The binder covers a surface of helices, strands and connecting loops on an excisionase-family DNA binding domain-containing protein from Actinomycetes. It is an antibody Fv, and residues are numbered sequentially along each chain. All complexes here are computer models, and every binding outcome is predicted from them rather than measured.

Target: MSDDPARREPELLTITEAAELLRTPVATLRYWRHLGTGPRSFRLGRRVLYRYDDLQAWVEQQLGRSATG

Starting design: VH: QVQLVQSGAEVKKPGASVKVSCKGSGYIGTDGIDHWVRQAPGQRLEWIGEISGFFGKAYYNQKFKGRVTLTVDISASTAYMELSSLRSEDTAVYYCARLLYDGPDDDEFDVWGQGTLVTVSS VL: DVVMTQSPLSLPVTPGEPASISCRSSQSVVNGNGDDALNWYLQKPGQSPQLLIYGADILASGVPDRFSGSGSGTDFTLKISRVEAEDVGVYYCMQSLQGLRTFGQGTKVEIK

Predicted structure:
């Protein structure tokens, strides 16, 4: 494996797995997707998936926003 | 099997209000989003607004701002649309539709009520 | 305001032959997740609308695979590979960018 962490292979999570990772109800992720907010997701065919890196990036954004308050 | 049953047709005079109900039967998750859509005679479908009973949030088409109120009674699995200050151009069939998700792929689908004719005439 | 424009508005068809309906939006309907927030509905005579396709190209559960959707951004197409008598009605495209919804004018499909 190279020393470049930006070249990690993406880890893919279903909406249920993403909800578990974030400690957040699936209904909340569904509503965020409906509103166009929350962590980035995409469809592979009909399946909704999240990339681990996108979930982590979104979490980091939330931590930064909380630090201002 | 999921179904939405709407209240019956109504005849109203200009200036009155109408409240249409939309009751779910069968299995319906509490996290559904209820949309309201109307269709005047010979016209296209027109979105009125949406409400999430679970999250307690409603969004409205600006055309109806101030005249429409959407509510949900979660315990009764019933959504309501109240339209006030009625005029003749509000004559239409009013539909509710519940946005739902199902299966391992989180497939999106909706269920529509049968429609409620609201006639506004002098 | 996103304006949805359908073409044609009237589509007489012969059973067994293909049909195609175009839908164009005045601005991109790609949402924050990179999905095309574009649905297709059929309203059969005397009935409520029913969902055929969501996300521009995903066939809704229970819908026959003779229906398909394509396109992205601002230009979308609904195709019926072989029209059947039960396919008559008014077809609507609808955008749902960030939860707001706007319908096209409708395309009336009828047997000629």

On the helical side, the first two heavy-chain binding loops, CDR-H1 and CDR-H2, cover target Ala27, Thr28, Arg30, Tyr31, His34 and Leu35. CDR-H3 reaches target Ile15, Arg30, Arg46 and Arg47, while the light chain meets target Ser41, Arg43 and Arg46. A script chooses the substitutions, and each mutant is compared with its parent, the best design so far.

## Mutant 1

Heavy-chain His35Thr and Phe55Gln with light-chain Asn33Ser are disfavored by the calculation, so the starting design remains the parent. Phe55 lies against target Ala27, Thr28 and Tyr31, whereas glutamine keeps only Tyr31. The shorter Ser33 loses the hydrogen bond to target Ser41, and Thr35 gives up a marginal contact with target His34. Any of these losses may contribute.

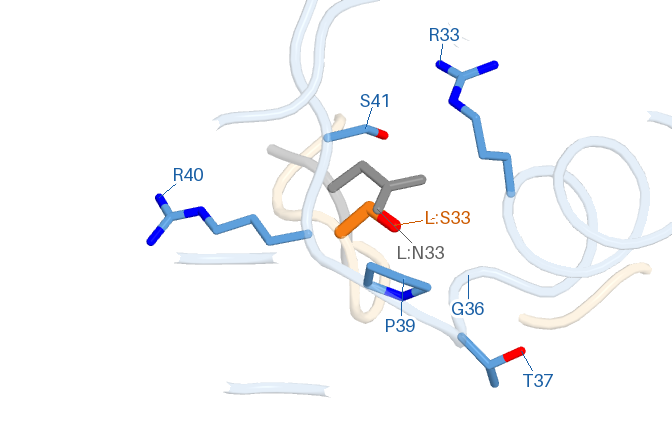
Light-chain Asn33Ser near target Arg40 and Ser41, with the old side chain gray, the new one orange and target residues blue. Here and below, any dashes link polar atoms that lie close in one sampled model; the text counts only contacts that most of the models share.

## Mutant 2

With light-chain Asp35Glu alone, the binder is predicted to bind more tightly, and this mutant becomes the parent. The CDR-L1 aspartate only grazes target Arg33 and Arg43, but glutamate forms a salt bridge with Arg33. Both carry the same charge, so the benefit probably comes from the reach of one extra methylene group.

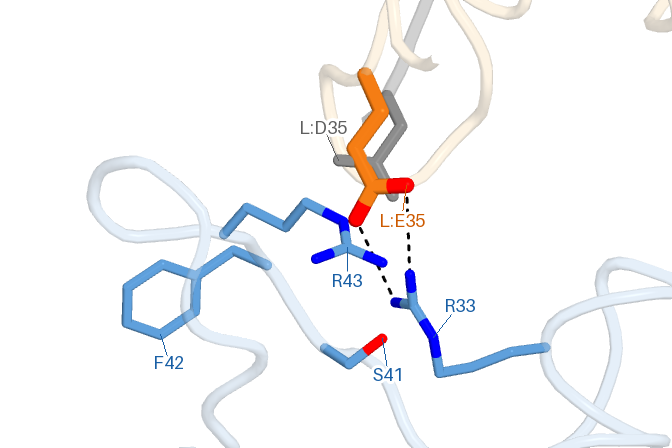
Light-chain Asp35Glu with target Arg33 and Arg43.

## Mutant 3

Heavy-chain Asp105Glu leaves predicted binding about the same and is not kept. In CDR-H3, aspartate rests against target Arg46 and Arg47 and forms a salt bridge with the latter. Glutamate retains only the packing against Arg47. Lengthening an acid that already reaches a partner seems to offer nothing here.

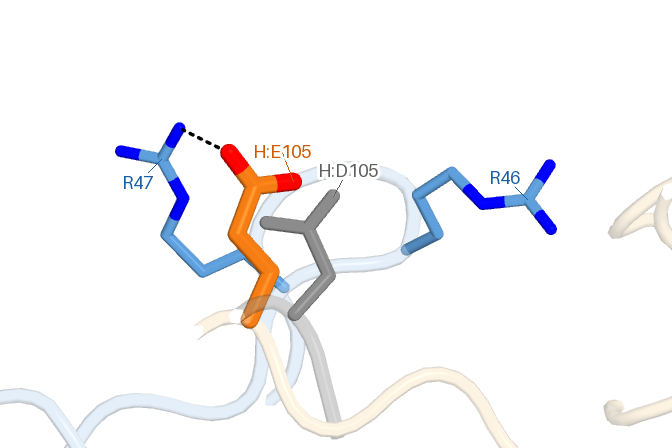
Heavy-chain Asp105Glu beside target Arg46 and Arg47.

## Mutant 4

Combining heavy-chain Tyr101Phe with light-chain Glu35Asn and Arg101Tyr gives weaker predicted binding, and the parent stays. Neutral Asn35 cannot keep the salt bridge to target Arg33, a plausible cause. The other substituted positions keep their contacts, although heavy-chain Asp31 also loses its hold on target Ala27 and Arg30.

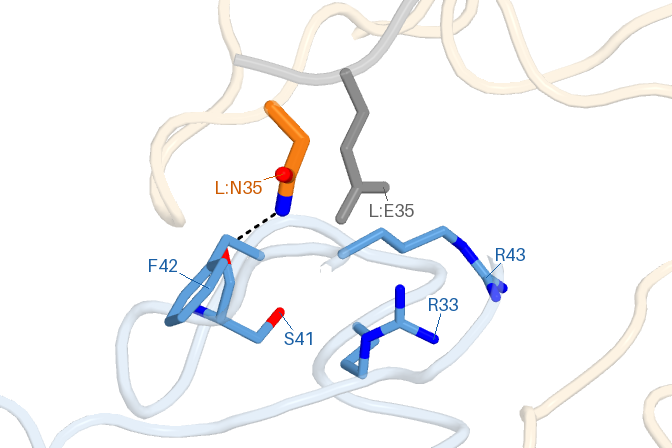
Light-chain Glu35Asn with target Arg33, Ser41 and Phe42.

## Mutant 5

Heavy-chain Asp105Phe with light-chain Asn33Ser and Leu59Asp is disfavored and dropped. Phenylalanine still lies against target Arg47 but cannot pair with its charge. Ser33 bonds only to the backbone of target Ser41, where asparagine also holds the side chain, and position 59 loses its backbone hydrogen bond to target Arg46. A new salt bridge from light-chain Glu35 to target Arg43 apparently fails to compensate.

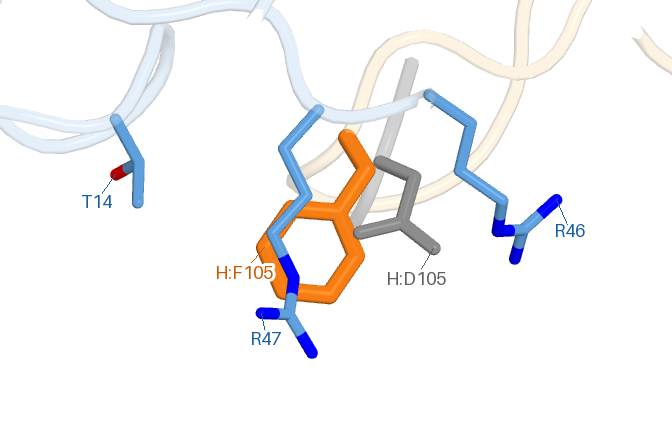
Heavy-chain Asp105Phe near target Thr14, Arg46 and Arg47.

## Mutant 6

Heavy-chain Pro104Lys and Asp107Gly are favored by the calculation, and both enter the parent. Unlike proline, Lys104 engages target Arg47, through a backbone hydrogen bond. Gly107 surrenders a salt bridge to target Arg46. Between them, heavy-chain Asp106 takes over the Arg47 salt bridge from Asp105 and bonds to the backbone of target Val48. Removing proline and adding glycine may let the loop settle differently, though neither substitution is tested alone.

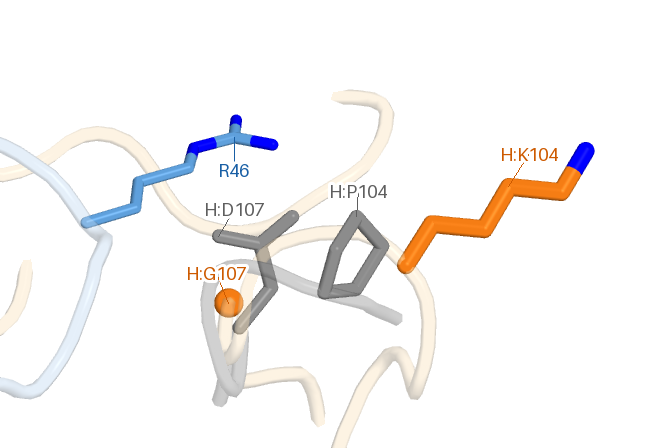
Heavy-chain Pro104Lys and Asp107Gly with target Arg46.

## Mutant 7

The mutant carrying heavy-chain Ile33Ser and light-chain Asn33Glu and Ala60Tyr is predicted to bind far more weakly and is discarded. In the parent, Ile33 sits against target Tyr31 and His34, Asn33 bonds to target Ser41, and the Ala60 backbone bonds to target Arg46. The mutant cannot be placed reliably on the target, so which interactions fail is unknown.

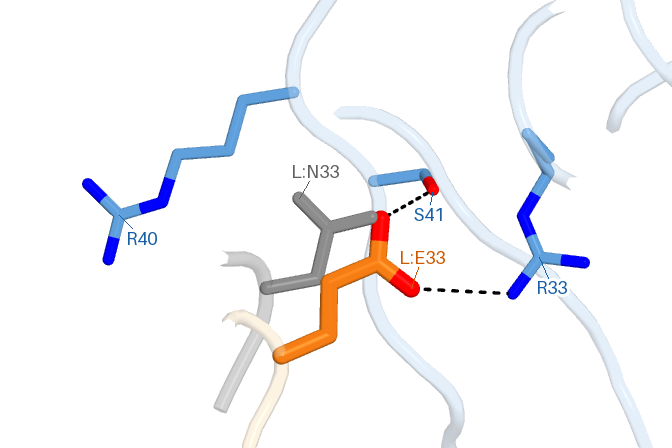
Light-chain Asn33Glu with target Arg33, Arg40 and Ser41.

## Mutant 8

Heavy-chain Glu50Asn and Tyr59Ser with light-chain Leu59Glu are neither favored nor disfavored, so the parent stands. The heavy-chain substitutions remove a hydrogen bond to target His34 and packing against target Leu35. Light-chain Glu59 preserves the backbone bond to target Arg46. A new bond between the backbones of light-chain Gly99 and target His34 may offset the losses.

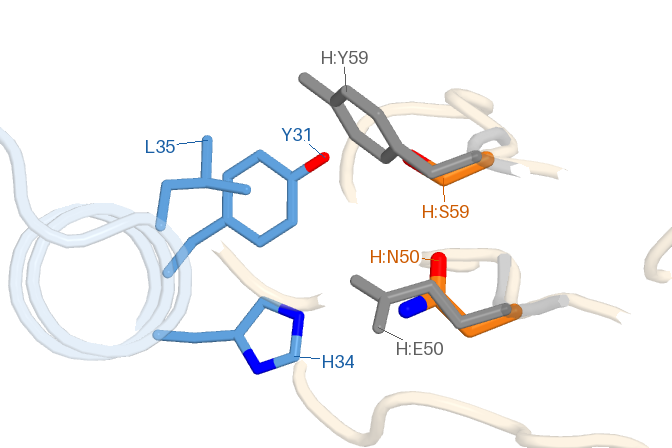
Heavy-chain Glu50Asn and Tyr59Ser near target Tyr31, His34 and Leu35.

## Mutant 9

With heavy-chain Gly107Glu and light-chain Glu35Asp and Leu59Val, the binder is predicted to bind more weakly, and none is retained. Glu107 pairs with target Arg46, but heavy-chain Asp105 loses that partner and heavy-chain Lys104 loses its bond to target Arg47. Val59 keeps its backbone bond. Asp35 no longer bridges to target Arg33, reversing the gain of mutant 2 and probably contributing to the decline.

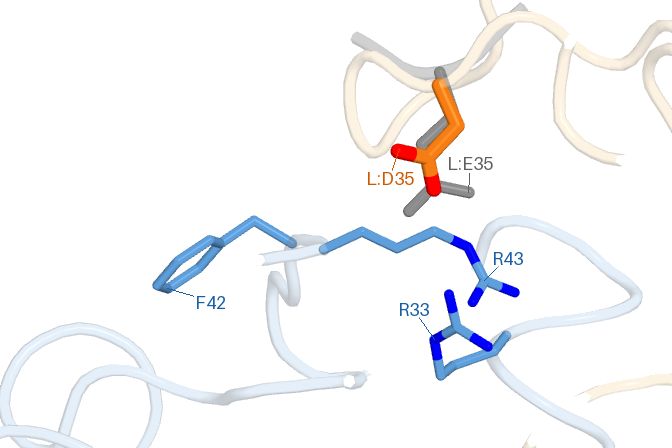
Light-chain Glu35Asp with target Arg33, Phe42 and Arg43.

## Mutant 10

Heavy-chain Lys57Glu and light-chain Ile58Leu make little difference to the prediction and are not adopted. Glu57 turns a glancing contact with target Tyr31 into packing and a hydrogen bond. Leu58 extends from target Arg46 to Arg43 and Gly45 as well. Added contacts do not necessarily mean tighter predicted binding.

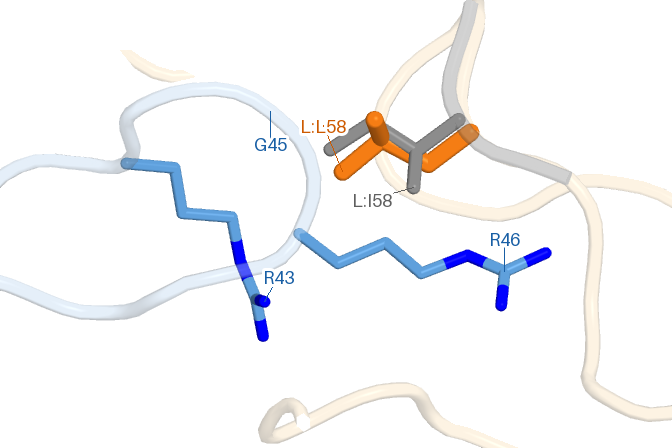
Light-chain Ile58Leu beside target Arg43, Gly45 and Arg46.

## Mutant 11

Light-chain Gly32Ser is neutral in the calculation, and glycine stays. This CDR-L1 position has no lasting contact in the parent, and serine merely brushes target Gly36, consistent with a site at the edge of the interface.

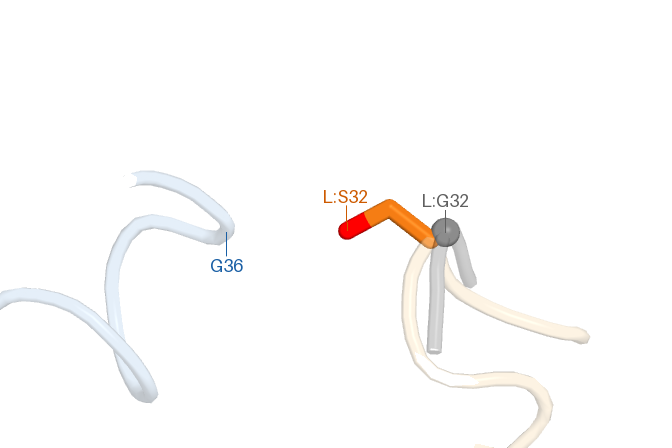
Light-chain Gly32Ser near target Gly36.

## Mutant 12

Heavy-chain Phe54Leu and Gly107Asp with light-chain Ile58Leu leave predicted binding essentially unchanged, so the parent is retained. Position 54 is peripheral with either residue, and Leu58 adds packing against target Arg43. Asp107 regains its salt bridge to target Arg46, while heavy-chain Lys104 loses its bond to target Arg47. These changes may roughly cancel.

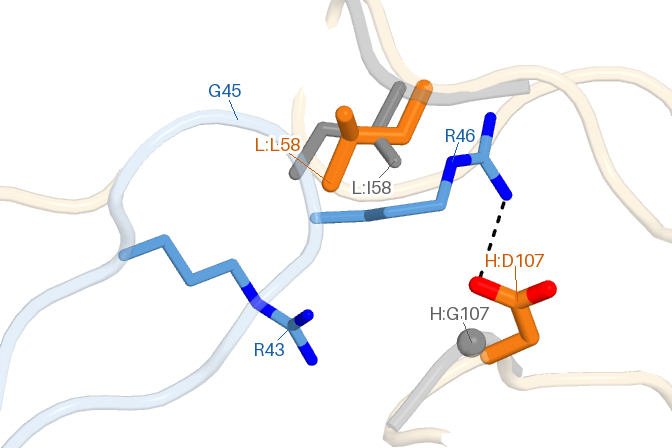
Light-chain Ile58Leu and heavy-chain Gly107Asp with target Arg43, Gly45 and Arg46.

## Mutant 13

A mutant with heavy-chain Asp106Gly and Asp110Glu and light-chain Ile58Leu is predicted to bind about as tightly as the parent and is not kept. Gly106 loses the salt bridges to target Arg30 and Arg47. However, heavy-chain Asp105 switches from target Arg46 to Arg47, and the heavy-chain Gly103 backbone bonds to Arg30, suggesting that neighbors can cover the loss. Position 110 stays off the target, while Leu58 trades target Arg46 for Arg43 and Gly45.

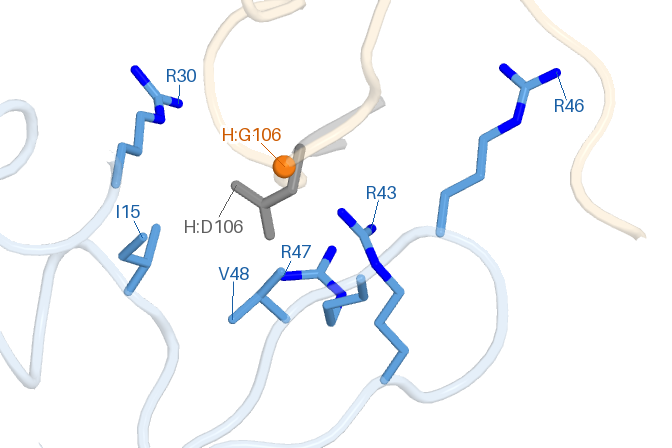
Heavy-chain Asp106Gly among target Arg30, Arg43, Arg47 and Val48.

## Mutant 14

Heavy-chain Tyr101Asp and Asp102Trp with light-chain Ile58Tyr are disfavored by the calculation and set aside. Asp101 gains a salt bridge to target Arg30 as heavy-chain Asp106 loses its own. Trp102 replaces an acid near that arginine and finds no stable partner, while Tyr58 adds packing and a bond to the target Gly45 backbone. The contacts do not clearly explain the decline.

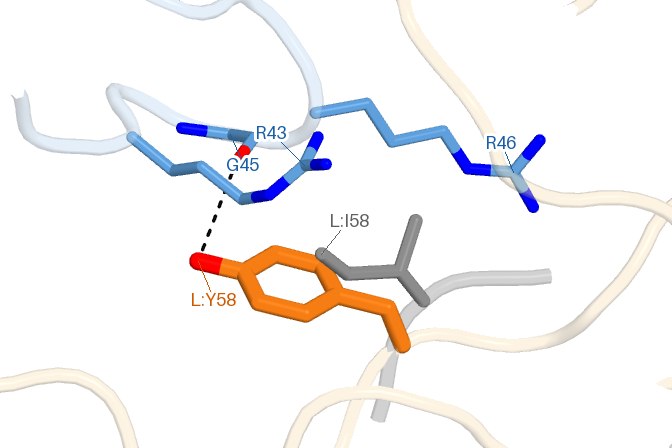
Light-chain Ile58Tyr beside target Arg43, Gly45 and Arg46.

## Mutant 15

Light-chain Glu35Ala and Tyr54Glu weaken predicted binding, leaving the parent in place. Alanine removes the salt bridge to target Arg33. Glu54, in the framework, pairs with target Arg43, which tyrosine only skims, but heavy-chain Glu108 loses that same partner and heavy-chain Asp106 loses its bridge to target Arg47. The new acid appears to be a poor replacement for Glu35.

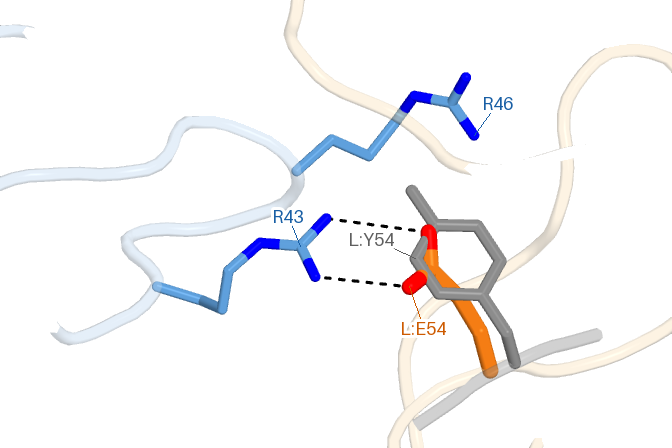
Light-chain Tyr54Glu with target Arg43 and Arg46.

## Mutant 16

For heavy-chain Gly107Asp and Asp110Glu with light-chain Gly32Ser, the calculation shows no clear preference, and the parent stays. Asp107 takes target Arg46 from heavy-chain Asp105, and heavy-chain Lys104 again loses its bond to target Arg47, which looks like an exchange with no net gain. Ser32 bonds to the target Gly36 backbone, and Glu110 makes no lasting contact.

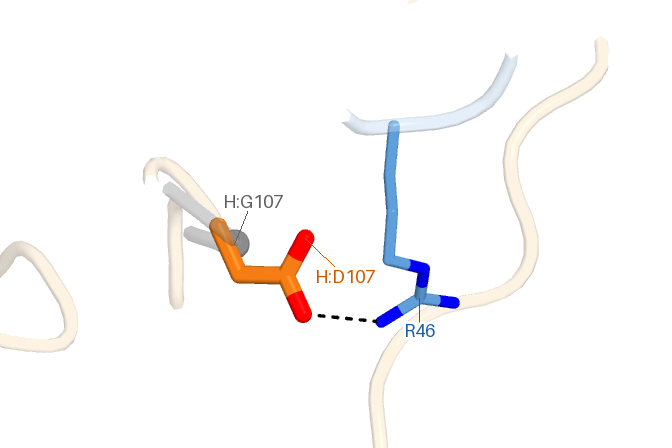
Heavy-chain Gly107Asp beside target Arg46.

## Mutant 17

Heavy-chain Asp102Tyr and light-chain Asn33Glu are strongly disfavored and are not carried forward. Tyr102 loses a faint contact with target Arg30. Glu33 gains a salt bridge to target Arg33 and holds the side chain of target Ser41, but releases its backbone. Heavy-chain Asp106 also lets go of target Arg47, and light-chain Leu59 loses its bond to target Arg46, so the large penalty may reflect a wider disturbance.

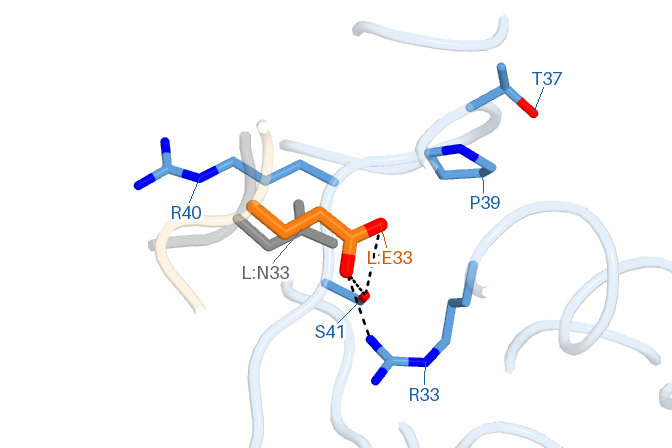
Light-chain Asn33Glu near target Arg33, Arg40 and Ser41.

## Mutant 18

With heavy-chain Gly103Asp and Asp110Glu and light-chain Arg101Tyr, the binder is predicted to bind more tightly, and all are kept. Asp103 forms a salt bridge with target Arg30, which glycine scarcely reaches. Position 110 remains off the target, and light-chain position 101 still only grazes target His34. The new bridge is the likeliest explanation, although no mutant isolates it.

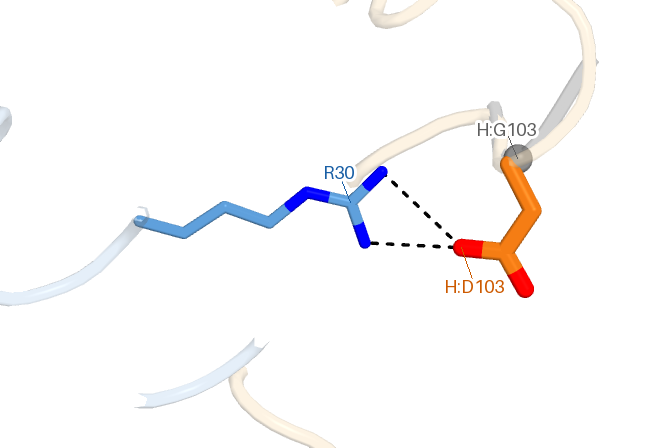
Heavy-chain Gly103Asp beside target Arg30.

## The resulting design

Mutant 18 is the best design overall and is predicted to bind far more tightly than the start, with moderate confidence in its modelled interface. It carries heavy-chain Gly103Asp, Pro104Lys, Asp107Gly and Asp110Glu, and light-chain Asp35Glu and Arg101Tyr.

Final design: VH: QVQLVQSGAEVKKPGASVKVSCKGSGYIGTDGIDHWVRQAPGQRLEWIGEISGFFGKAYYNQKFKGRVTLTVDISASTAYMELSSLRSEDTAVYYCARLLYDDKDDGEFEVWGQGTLVTVSS VL: DVVMTQSPLSLPVTPGEPASISCRSSQSVVNGNGEDALNWYLQKPGQSPQLLIYGADILASGVPDRFSGSGSGTDFTLKISRVEAEDVGVYYCMQSLQGLYTFGQGTKVEIK

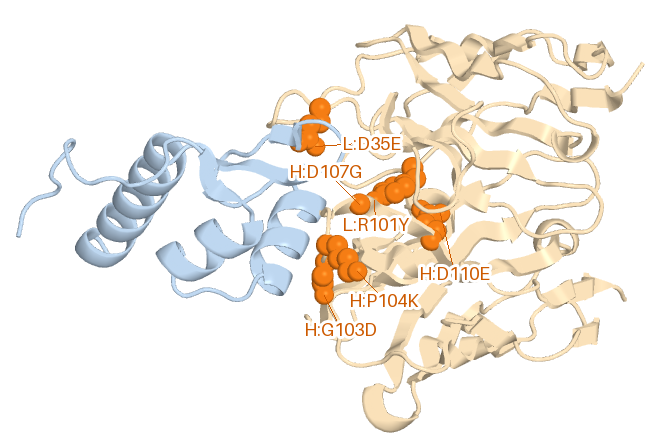
The whole final complex, with the target pale blue, the binder pale orange and side chains that differ from the start as orange spheres.

## What this target wants

The predictions favor acids placed to reach the target's arginines. The clearest case is light-chain position 35, where glutamate bridges to target Arg33 and aspartate falls short. In the heavy chain, the favored arrangement pairs Asp31 and Asp103 with target Arg30, Asp105 with Arg46, Asp106 with Arg30 and Arg47, and Glu108 with Arg43. This network includes a backbone bond from heavy-chain Lys104 and tolerates some rearrangement, but restoring an acid at heavy-chain 107 brings no predicted gain in the combinations tried.

Around these charges, the favored designs keep hydrophobic heavy-chain Ile33 and Phe55 against target Tyr31, the neutral amide of light-chain Asn33 on target Ser41, and the backbone of light-chain residue 59 on target Arg46. The predictions argue against replacing light-chain Glu35 or Asn33 and against a bulky aromatic in place of heavy-chain Asp102, although the evidence for the latter two comes only from combined substitutions. They also give little reason to add an acid that merely takes an arginine from another binder residue.